Biochemist: The target is a toxin from Actinomycetes: MEVKDSALKHGVRPEDIRHALVNVIIVHFFDDYRMVVGPARDGSLLEVAVNRSSEVIHAMPVRPKFLRRK

The starting nanobody, numbered sequentially along its chain, is: QVQLQESGGGLVQAGDSLRLSCAASGRAMIDRLYGWFRQAPGKEREFVAASLHRDWHQDSVKGRFTISRNNAKNTVYLQMNSLKPEDTAVYYCVARTEMRIDPWPHWEGIFYWGQGTQVTVSS

Predicted structure:
């Protein structure tokens, strides 16, 4: 899975992005991407956006609104 | 297939402790992620905690709630301390399905869900 430069802007390391994607807790569905919530290696939760091409386009510490699911 | 059965819910007072249990049966596996979600009246389900090789908790419960697991018994626990009225909710045990980690397109139904156990915290 490719990690785009845009996903690195908030200082989240690729290893933690991969960790979060292996340990998915929540998925939110949007038209052009999925927002995945999962843990970094230290246990802190990340939000990770993945587009239709399975590219990681965004990653940062999770915002509280993404800890809920319908 | 995994079947989940929660227990340990009840009515308690603010400041009390409560321990929830979740027994997994069927194809329970040692490397399976288990967790807890909760749903307060009129709100969406929200993540509480998860356990696989390490434990993860949402910030609002860190220090008060502790997830643990006994892999030999395929049982997951949620120890809830210093309970507050805002912790009132139905608590659901979850287990990851065997679905491949591909965020596109088949991420619906990534958990097996228990039936839920009610926790009510009075002030």
């Amino acid at each position: 899975m490719e990690v785009k430069d845009s996903a690195l802007k908030h200082g989240v390391r690729p290893e933690d992005i991969r960790h979060a994607l292996v340990n998915v807790i929540i998925v939110h569905f949007f038209d052009d991407y999925r927002m995945v919530v999962g843990p970094a290696r230290d246990g802190s939760l990340l939000e990770v956006a993945v587009n239709r091409s399975s590219e990681v386009i965004h990653a940062m510490p999770v915002r509280p609104k993404f800890l809920r699911r319908k | 297939q995994v079947q989940l059965q929660e227990s340990g819910g009840g009515l308690v007072q603010a400041g009390d402790s409560l321990r929830l249990s979740c027994a997994a049966s069927g194809r329970a596996m040692i490397d399976r992620l288990y967790g807890w979600f909760r749903q307060a009246p009129g709100k969406e389900r929200e993540f509480v905690a998860a356990s696989l090789h390490r434990d993860w908790h949402q910030d609002s419960v860190k220090g008060r709630f502790t997830i643990s697991r006994n892999n030999a018994k395929n049982t997951v626990y949620l120890q809830m301390n210093s309970l507050k009225p805002e912790d009132t909710a139905v608590y659901y045990c979850v287990a990851r399905t065997e679905m491949r980690i591909d965020p596109w397109p088949h991420w619906e139904g990534i958990f097996y869900w228990g039936q839920g156990t009610q926790v009510t915290v009075s002030s």

Structural biologist: Every structure and binding effect here is a computed prediction, not a measurement.

Biochemist: The first candidate carries H53→N in CDR2 and M99→R in CDR3. The starting nanobody has no reliable pose, so neither old residue has known contacts. How would the pair change engagement?

Structural biologist: It strengthens predicted engagement, making this the current lead. Binder R99 grazes target V22 and N23, while N53 finds no steady partner. Such sparse contacts don't explain the gain.

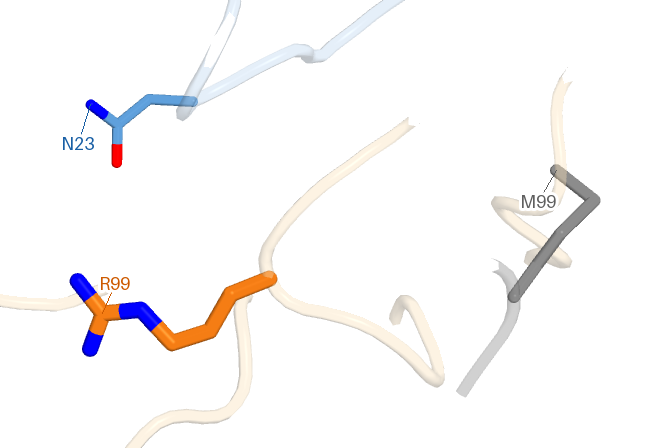
M99→R overlaid near target N23, with old side chains gray, new ones orange and target residues blue. Dashes in these pictures mark polar contacts in a single prediction; the text counts only contacts that most of the models share.

Biochemist: Next are R54→N and R96→D. Binder R54 hydrogen-bonds to the backbone of target R41 and D42, and R96 brushes target V24. Does this strengthen binding?

Structural biologist: No, predicted binding is far weaker, with no dependable pose. Asparagine may be too short to reach that target loop, and aspartate reverses the charge at 96. Either could be responsible.

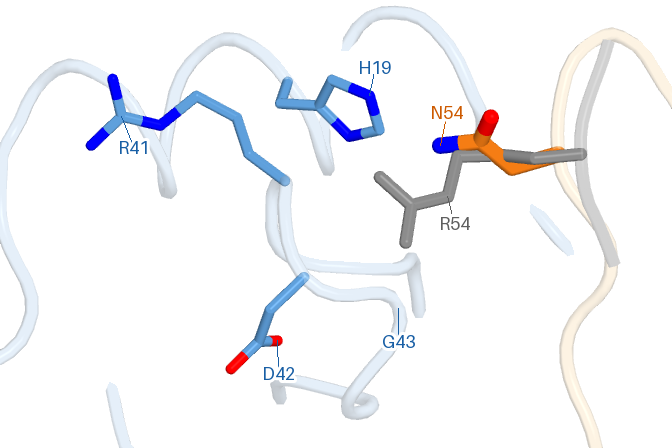
R54→N overlaid near target R41, D42 and G43.

Biochemist: In CDR3, W104 lies against target D32, Y33, R34, N51 and R52, and W107 against target V27, F29, R34 and V36. Can W104→P with W107→G out-bind the current lead?

Structural biologist: No, it is predicted to fall short, and its placement is uncertain. Two large aromatic surfaces disappear together, probably costing packing, though their shares can't be separated.

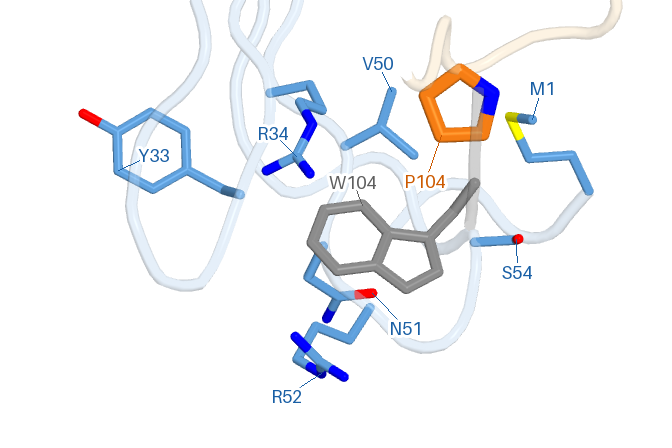
W104→P overlaid near target Y33, R34, N51 and R52.

Biochemist: Now W107→D comes with W56→Y in CDR2, where the tryptophan touches target N23, P39, G43 and L45. True or false: this would favor binding.

Structural biologist: True, by a large predicted margin, and it becomes the current lead. Binder Y56 sits on target I25, P39 and G43, while D107 only skims target F29. Binder R96 gains a hydrogen bond to the target's I25 backbone, and L52 and E108 settle against target N23 and V27. Smaller side chains may let the loops seat better. Tryptophan at 107 is evidently dispensable here.

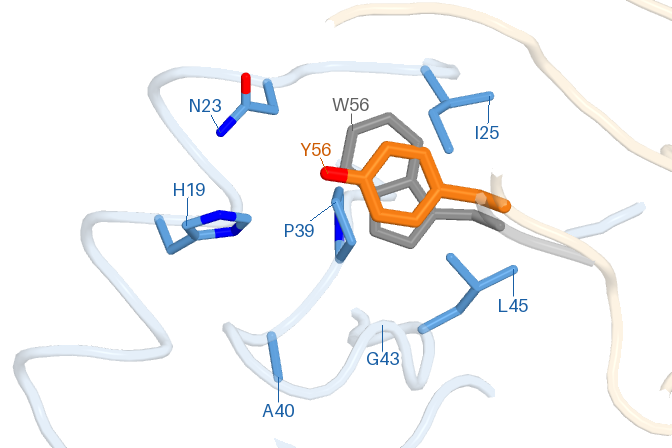
W56→Y beside target I25, P39 and G43.

Biochemist: D102→Y and G109→Y replace CDR3 residues with no steady target contacts. Where does that candidate stand?

Structural biologist: Behind the current lead, in the prediction. Binder Y109 reaches target V24 and V27, and Y102 grazes target M1 and L21. But the R96 and P105 hydrogen bonds go, along with E108's packing. The added bulk may displace the loop, though neither tyrosine can be singled out.

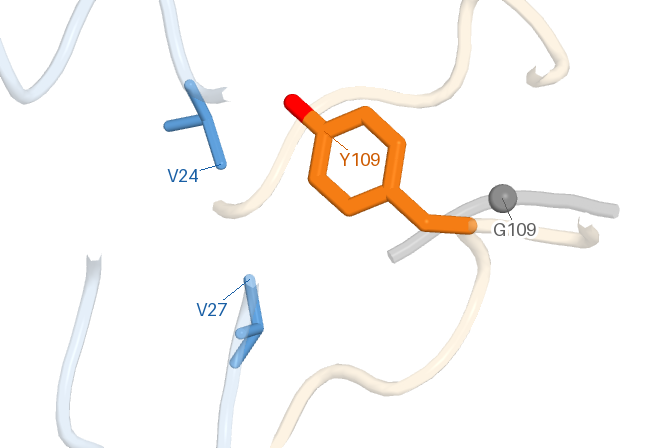
G109→Y beside target V24 and V27.

Biochemist: Binder Y56 covers target I25, P39 and G43, while P105 rests on target R34 and hydrogen-bonds to it through its own backbone. How would Y56→K with P105→H change engagement?

Structural biologist: It greatly weakens modelled engagement, leaving no trustworthy pose. Lysine may suit that largely nonpolar patch poorly, and losing proline may loosen CDR3.

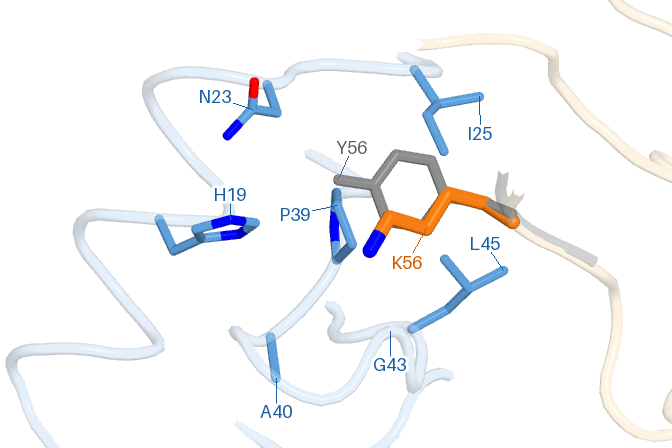
Y56→K overlaid near target I25, P39 and G43.

Biochemist: Binder L52 touches target N23. E108 packs against target V27, hydrogen-bonds to its backbone and forms a salt bridge with target R69. Does L52→F with E108→V strengthen binding?

Structural biologist: No, computed binding drops sharply. F52 still meets target N23, but V108 holds nothing, and R96 loses its hydrogen bond. Valine can't reproduce glutamate's polar contacts, although the larger ring at 52 may also contribute.

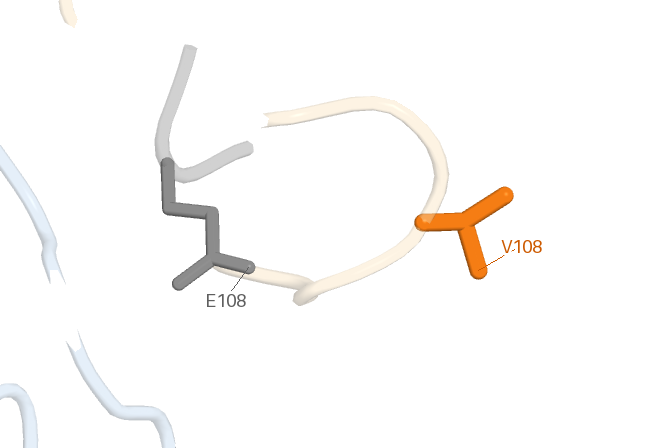
E108→V in an overlay, with no target residue close enough to draw.

Biochemist: Y56→S removes the ring over target I25 and P39, and D107→H changes a residue that just skims target F29. Can this out-bind the current lead?

Structural biologist: No, it is predicted to tie, so the current lead stays. Binder S56 hydrogen-bonds to the target's G43 backbone and touches target L45, while H107 brushes target V27 and F29. The R54 and R96 hydrogen bonds go, but R99 gains one to target N23 and framework F37 meets target I25. Gains seem to offset losses, so 56 needn't be aromatic.

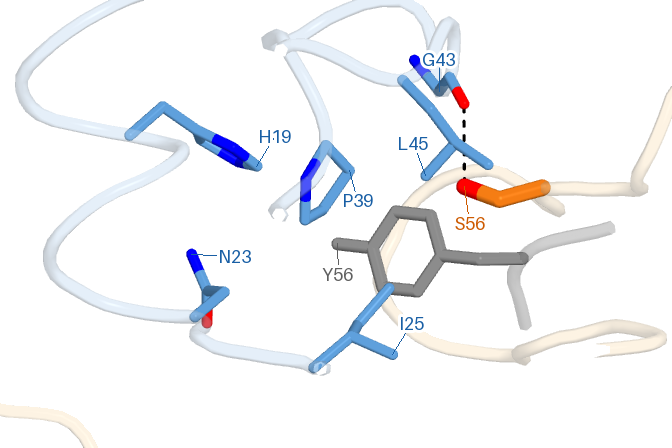
Y56→S beside target G43 and L45.

Biochemist: Take L52→Q and R54→K in CDR2, where leucine touches target N23 and arginine bonds to the target's R41 backbone. True or false: this would favor binding.

Structural biologist: False; it is expected to disfavor binding heavily. Binder K54 keeps the backbone bond, but Q52 only grazes target N23, and the R96 bond and E108 packing vanish. Leucine's fit may help position the neighboring loop, though lysine isn't cleared.

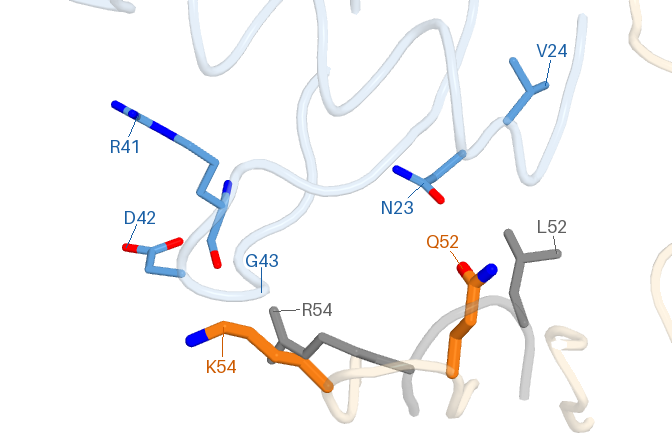
L52→Q and R54→K near target N23, R41 and D42.

Biochemist: In CDR3, R99 now has no steady partner and P103 only brushes target S54. Where does R99→Y with P103→E stand?

Structural biologist: Far behind the current lead in predicted binding, without a credible pose. The old contacts don't explain that. Perhaps proline shapes the loop carrying W104, or the shift toward negative charge is unfavorable.

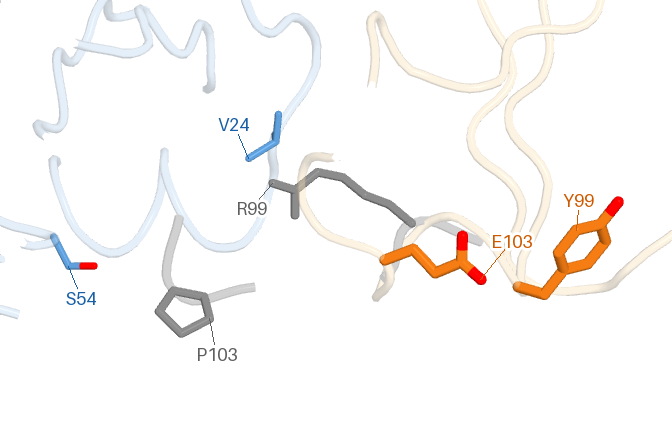
R99→Y and P103→E overlaid near target V24 and S54.

Biochemist: How would L52→V and P105→D change engagement, given that the old residues rest on target N23 and R34, respectively?

Structural biologist: They weaken predicted engagement considerably. Binder V52 still touches target N23, but D105 makes no lasting contact, despite the prospect of pairing with arginine. The R96 bond and E108 packing go, and a new salt bridge from framework E44 to target R68 doesn't compensate. Proline's rigidity may matter more than a complementary charge.

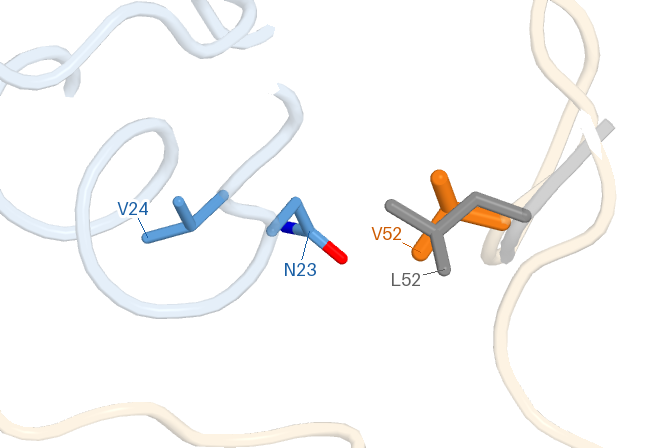
L52→V beside target N23 and V24.

Biochemist: L52→F returns with N53→E. Both old residues meet target N23, leucine by packing and asparagine by a hydrogen bond. Does this strengthen binding?

Structural biologist: No, modelled binding is much weaker. Binder F52 hardly reaches target N23, E53 has no partner, and the R96 bond and E108 packing are lost again. This corner may tolerate extra bulk or charge poorly.

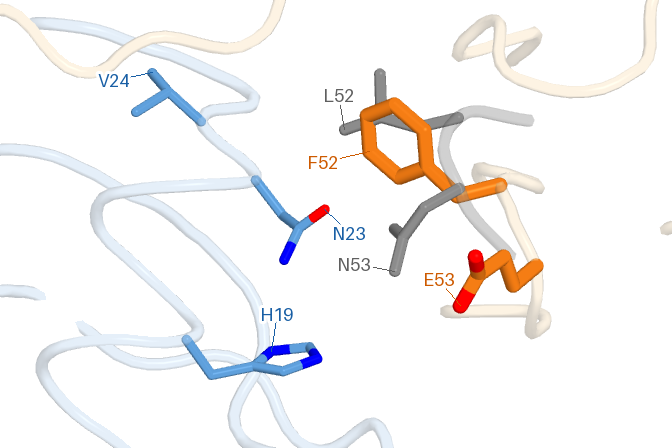
L52→F and N53→E near target H19, N23 and V24.

Biochemist: Can Y56→H with P105→L out-bind the current lead? They replace the ring on target I25, P39 and G43 and the proline on target R34.

Structural biologist: No, it is predicted to fall far short. Binder H56 merely grazes target H19, L105 holds nothing, and R54 and R96 lose their hydrogen bonds. Every replacement of P105 accompanies a large drop, suggesting a structural role, although each has a partner mutation.

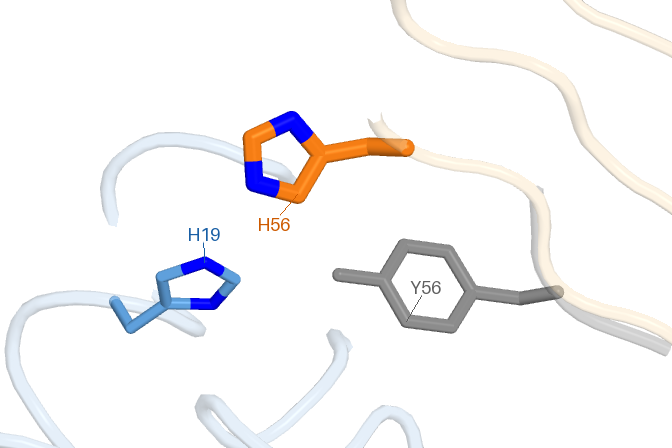
Y56→H overlaid near target H19.

Biochemist: Now G109→Y is paired with F111→V. The glycine has no steady contact, and the phenylalanine lightly touches target I25 and R69. True or false: this would favor binding.

Structural biologist: True, predicted binding improves, and this becomes the current lead. Binder Y109 packs against target F29, while V111 just brushes target R69. The gain comes despite losing P105's hydrogen bond and E108's packing and salt bridge. Y109 lands differently than it does alongside Y102, so perhaps the smaller valine makes room for an aromatic pairing.

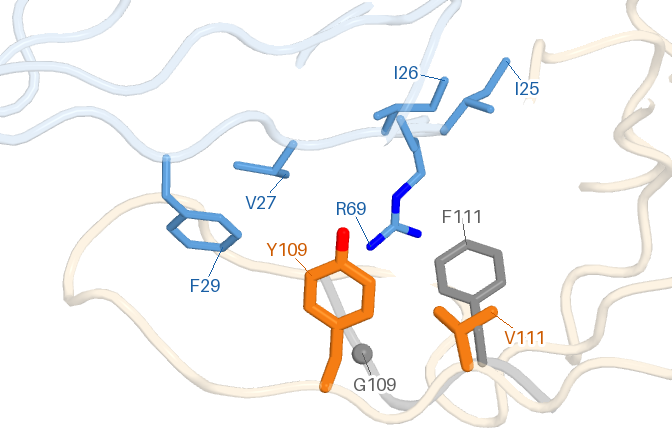
G109→Y and F111→V near target V27, F29 and R69.

Biochemist: L33 in CDR1 skims target V24 and I25, and I101 in CDR3 rests on target V24. Where does L33→G with I101→M stand?

Structural biologist: Behind the current lead, by prediction. Binder G33 touches nothing, and M101 only grazes target L21 and V22. Binder E44, F47 and Y56 also lose packing against target R68, I26 and I25, respectively. Thinner hydrophobic cover around target V24 may shift the whole nanobody.

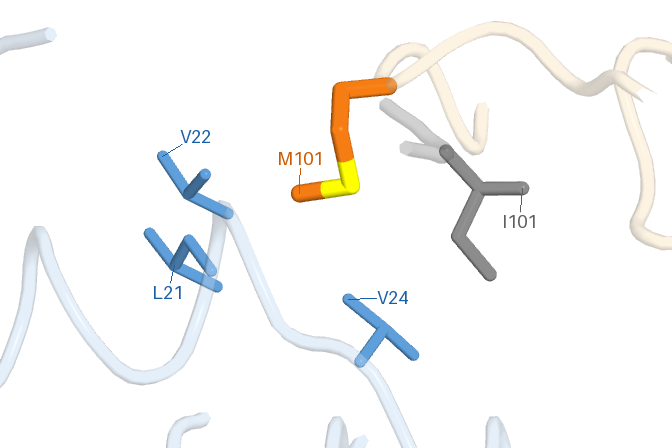
I101→M overlaid near target L21, V22 and V24.

Biochemist: How would L33→K with R100→Q change engagement? That alters the same leucine and a CDR3 arginine lying against target V22.

Structural biologist: It weakens computed engagement. Neither new residue finds a steady partner, and the same E44, F47 and Y56 contacts disappear. That shared pattern suggests L33 supports the fit despite its light contact.

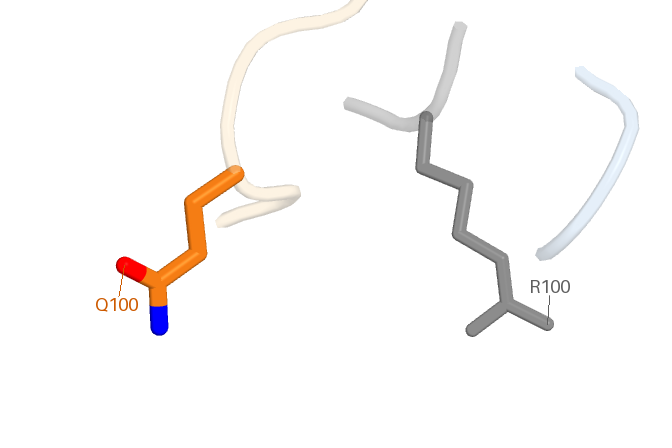
R100→Q in an overlay, with no target residue near enough to show.

Biochemist: Does L52→V with R100→Y strengthen binding? The old residues touch target N23 and V22, respectively.

Structural biologist: No, predicted binding gets weaker. Binder V52 keeps its contact, but Y100 makes none, and E46, Q58 and P103 come away from target R68, L67 and V36. Arginine's long, flexible chain may reach target V22 where glutamine and tyrosine don't.

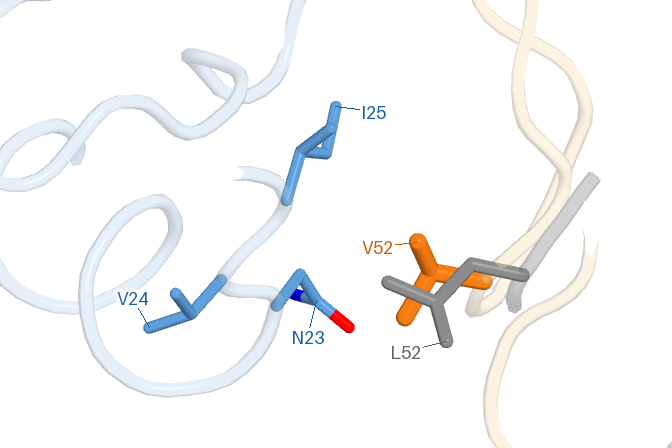
L52→V beside target N23, V24 and I25.

Biochemist: A50 in CDR2 sits against target I25. Binder W104 contacts target Y33, R34, V50, N51 and R52, hydrogen-bonding to the V50 and N51 backbone. Can A50→Y with W104→F out-bind the current lead?

Structural biologist: No, it falls far short in the prediction, with no convincing pose. Tyrosine may crowd target I25, while phenylalanine is smaller than tryptophan and lacks its hydrogen-bonding ring nitrogen.

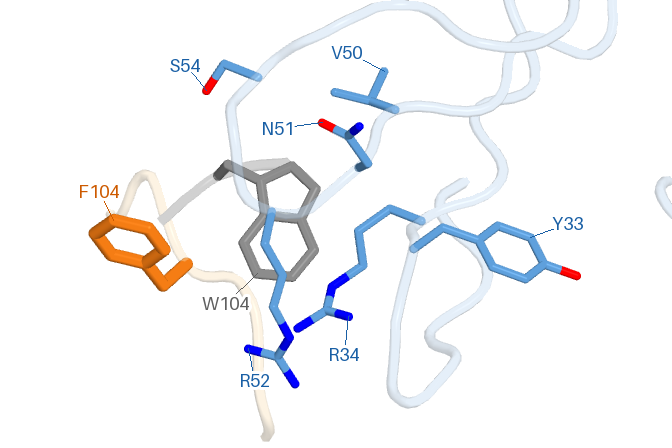
W104→F overlaid near target Y33, R34, V50 and N51.

Biochemist: N53→T changes a residue now only brushing target H19 and N23, and W104→P replaces that same extensively packed tryptophan. True or false: this would favor binding.

Structural biologist: False; it is predicted to disfavor binding strongly. Binder T53 hydrogen-bonds to target N23, but P104 merely skims target R34 and S54. The R96 bond to target I25 and the E44 and Q58 packing also go. Losing the tryptophan anchor is the likeliest cause.

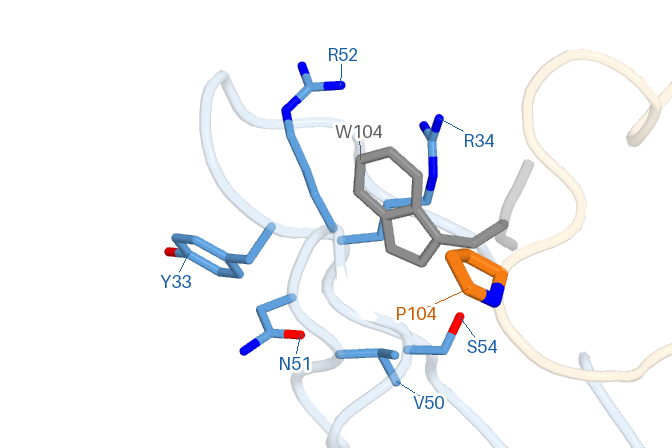
W104→P near target R34, V50, N51 and S54.

Biochemist: Which design comes out best overall?

Structural biologist: The one carrying H53→N, W56→Y, M99→R, W107→D, G109→Y and F111→V. It has a confidently modelled interface and far better predicted binding than the start: QVQLQESGGGLVQAGDSLRLSCAASGRAMIDRLYGWFRQAPGKEREFVAASLNRDYHQDSVKGRFTISRNNAKNTVYLQMNSLKPEDTAVYYCVARTERRIDPWPHDEYIVYWGQGTQVTVSS

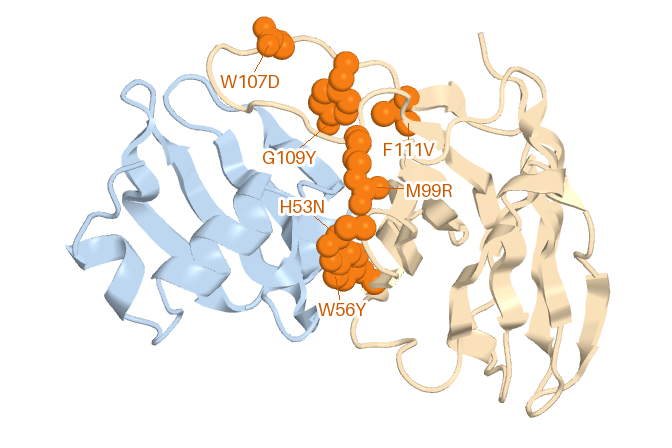
The final complex, with the target pale blue, the binder pale orange and side chains that differ from the start as orange spheres.

Biochemist: So what does this target want from a binder?

Structural biologist: The predictions favor hydrophobic cover over its V24, I25 and I26, supplied by binder F37, F47, A50, Y56 and I101. They favor tryptophan at binder 104, against target Y33, R34 and V50 to R52, flanked by prolines at 103 and 105. Long hydrogen-bond donors suit the exposed backbone: binder R96 reaches target V24 and I25, and R54 reaches target R41. Binder framework residues 44 to 47 hold the target's tail from L67 to K70, partly through backbone hydrogen bonds.

Around that core, they favor leucine at binder 33 and 52, arginine at 100, something smaller than tryptophan at 107, and tyrosine at 109 against target F29 when paired with valine at 111. Because the mutations come in pairs, these preferences are inferences. The predictions argue against replacing W104 or the flanking prolines, putting aromatic bulk at 50 or 52, introducing acids at 53 or 96, and adding peripheral contacts at the expense of the central fit.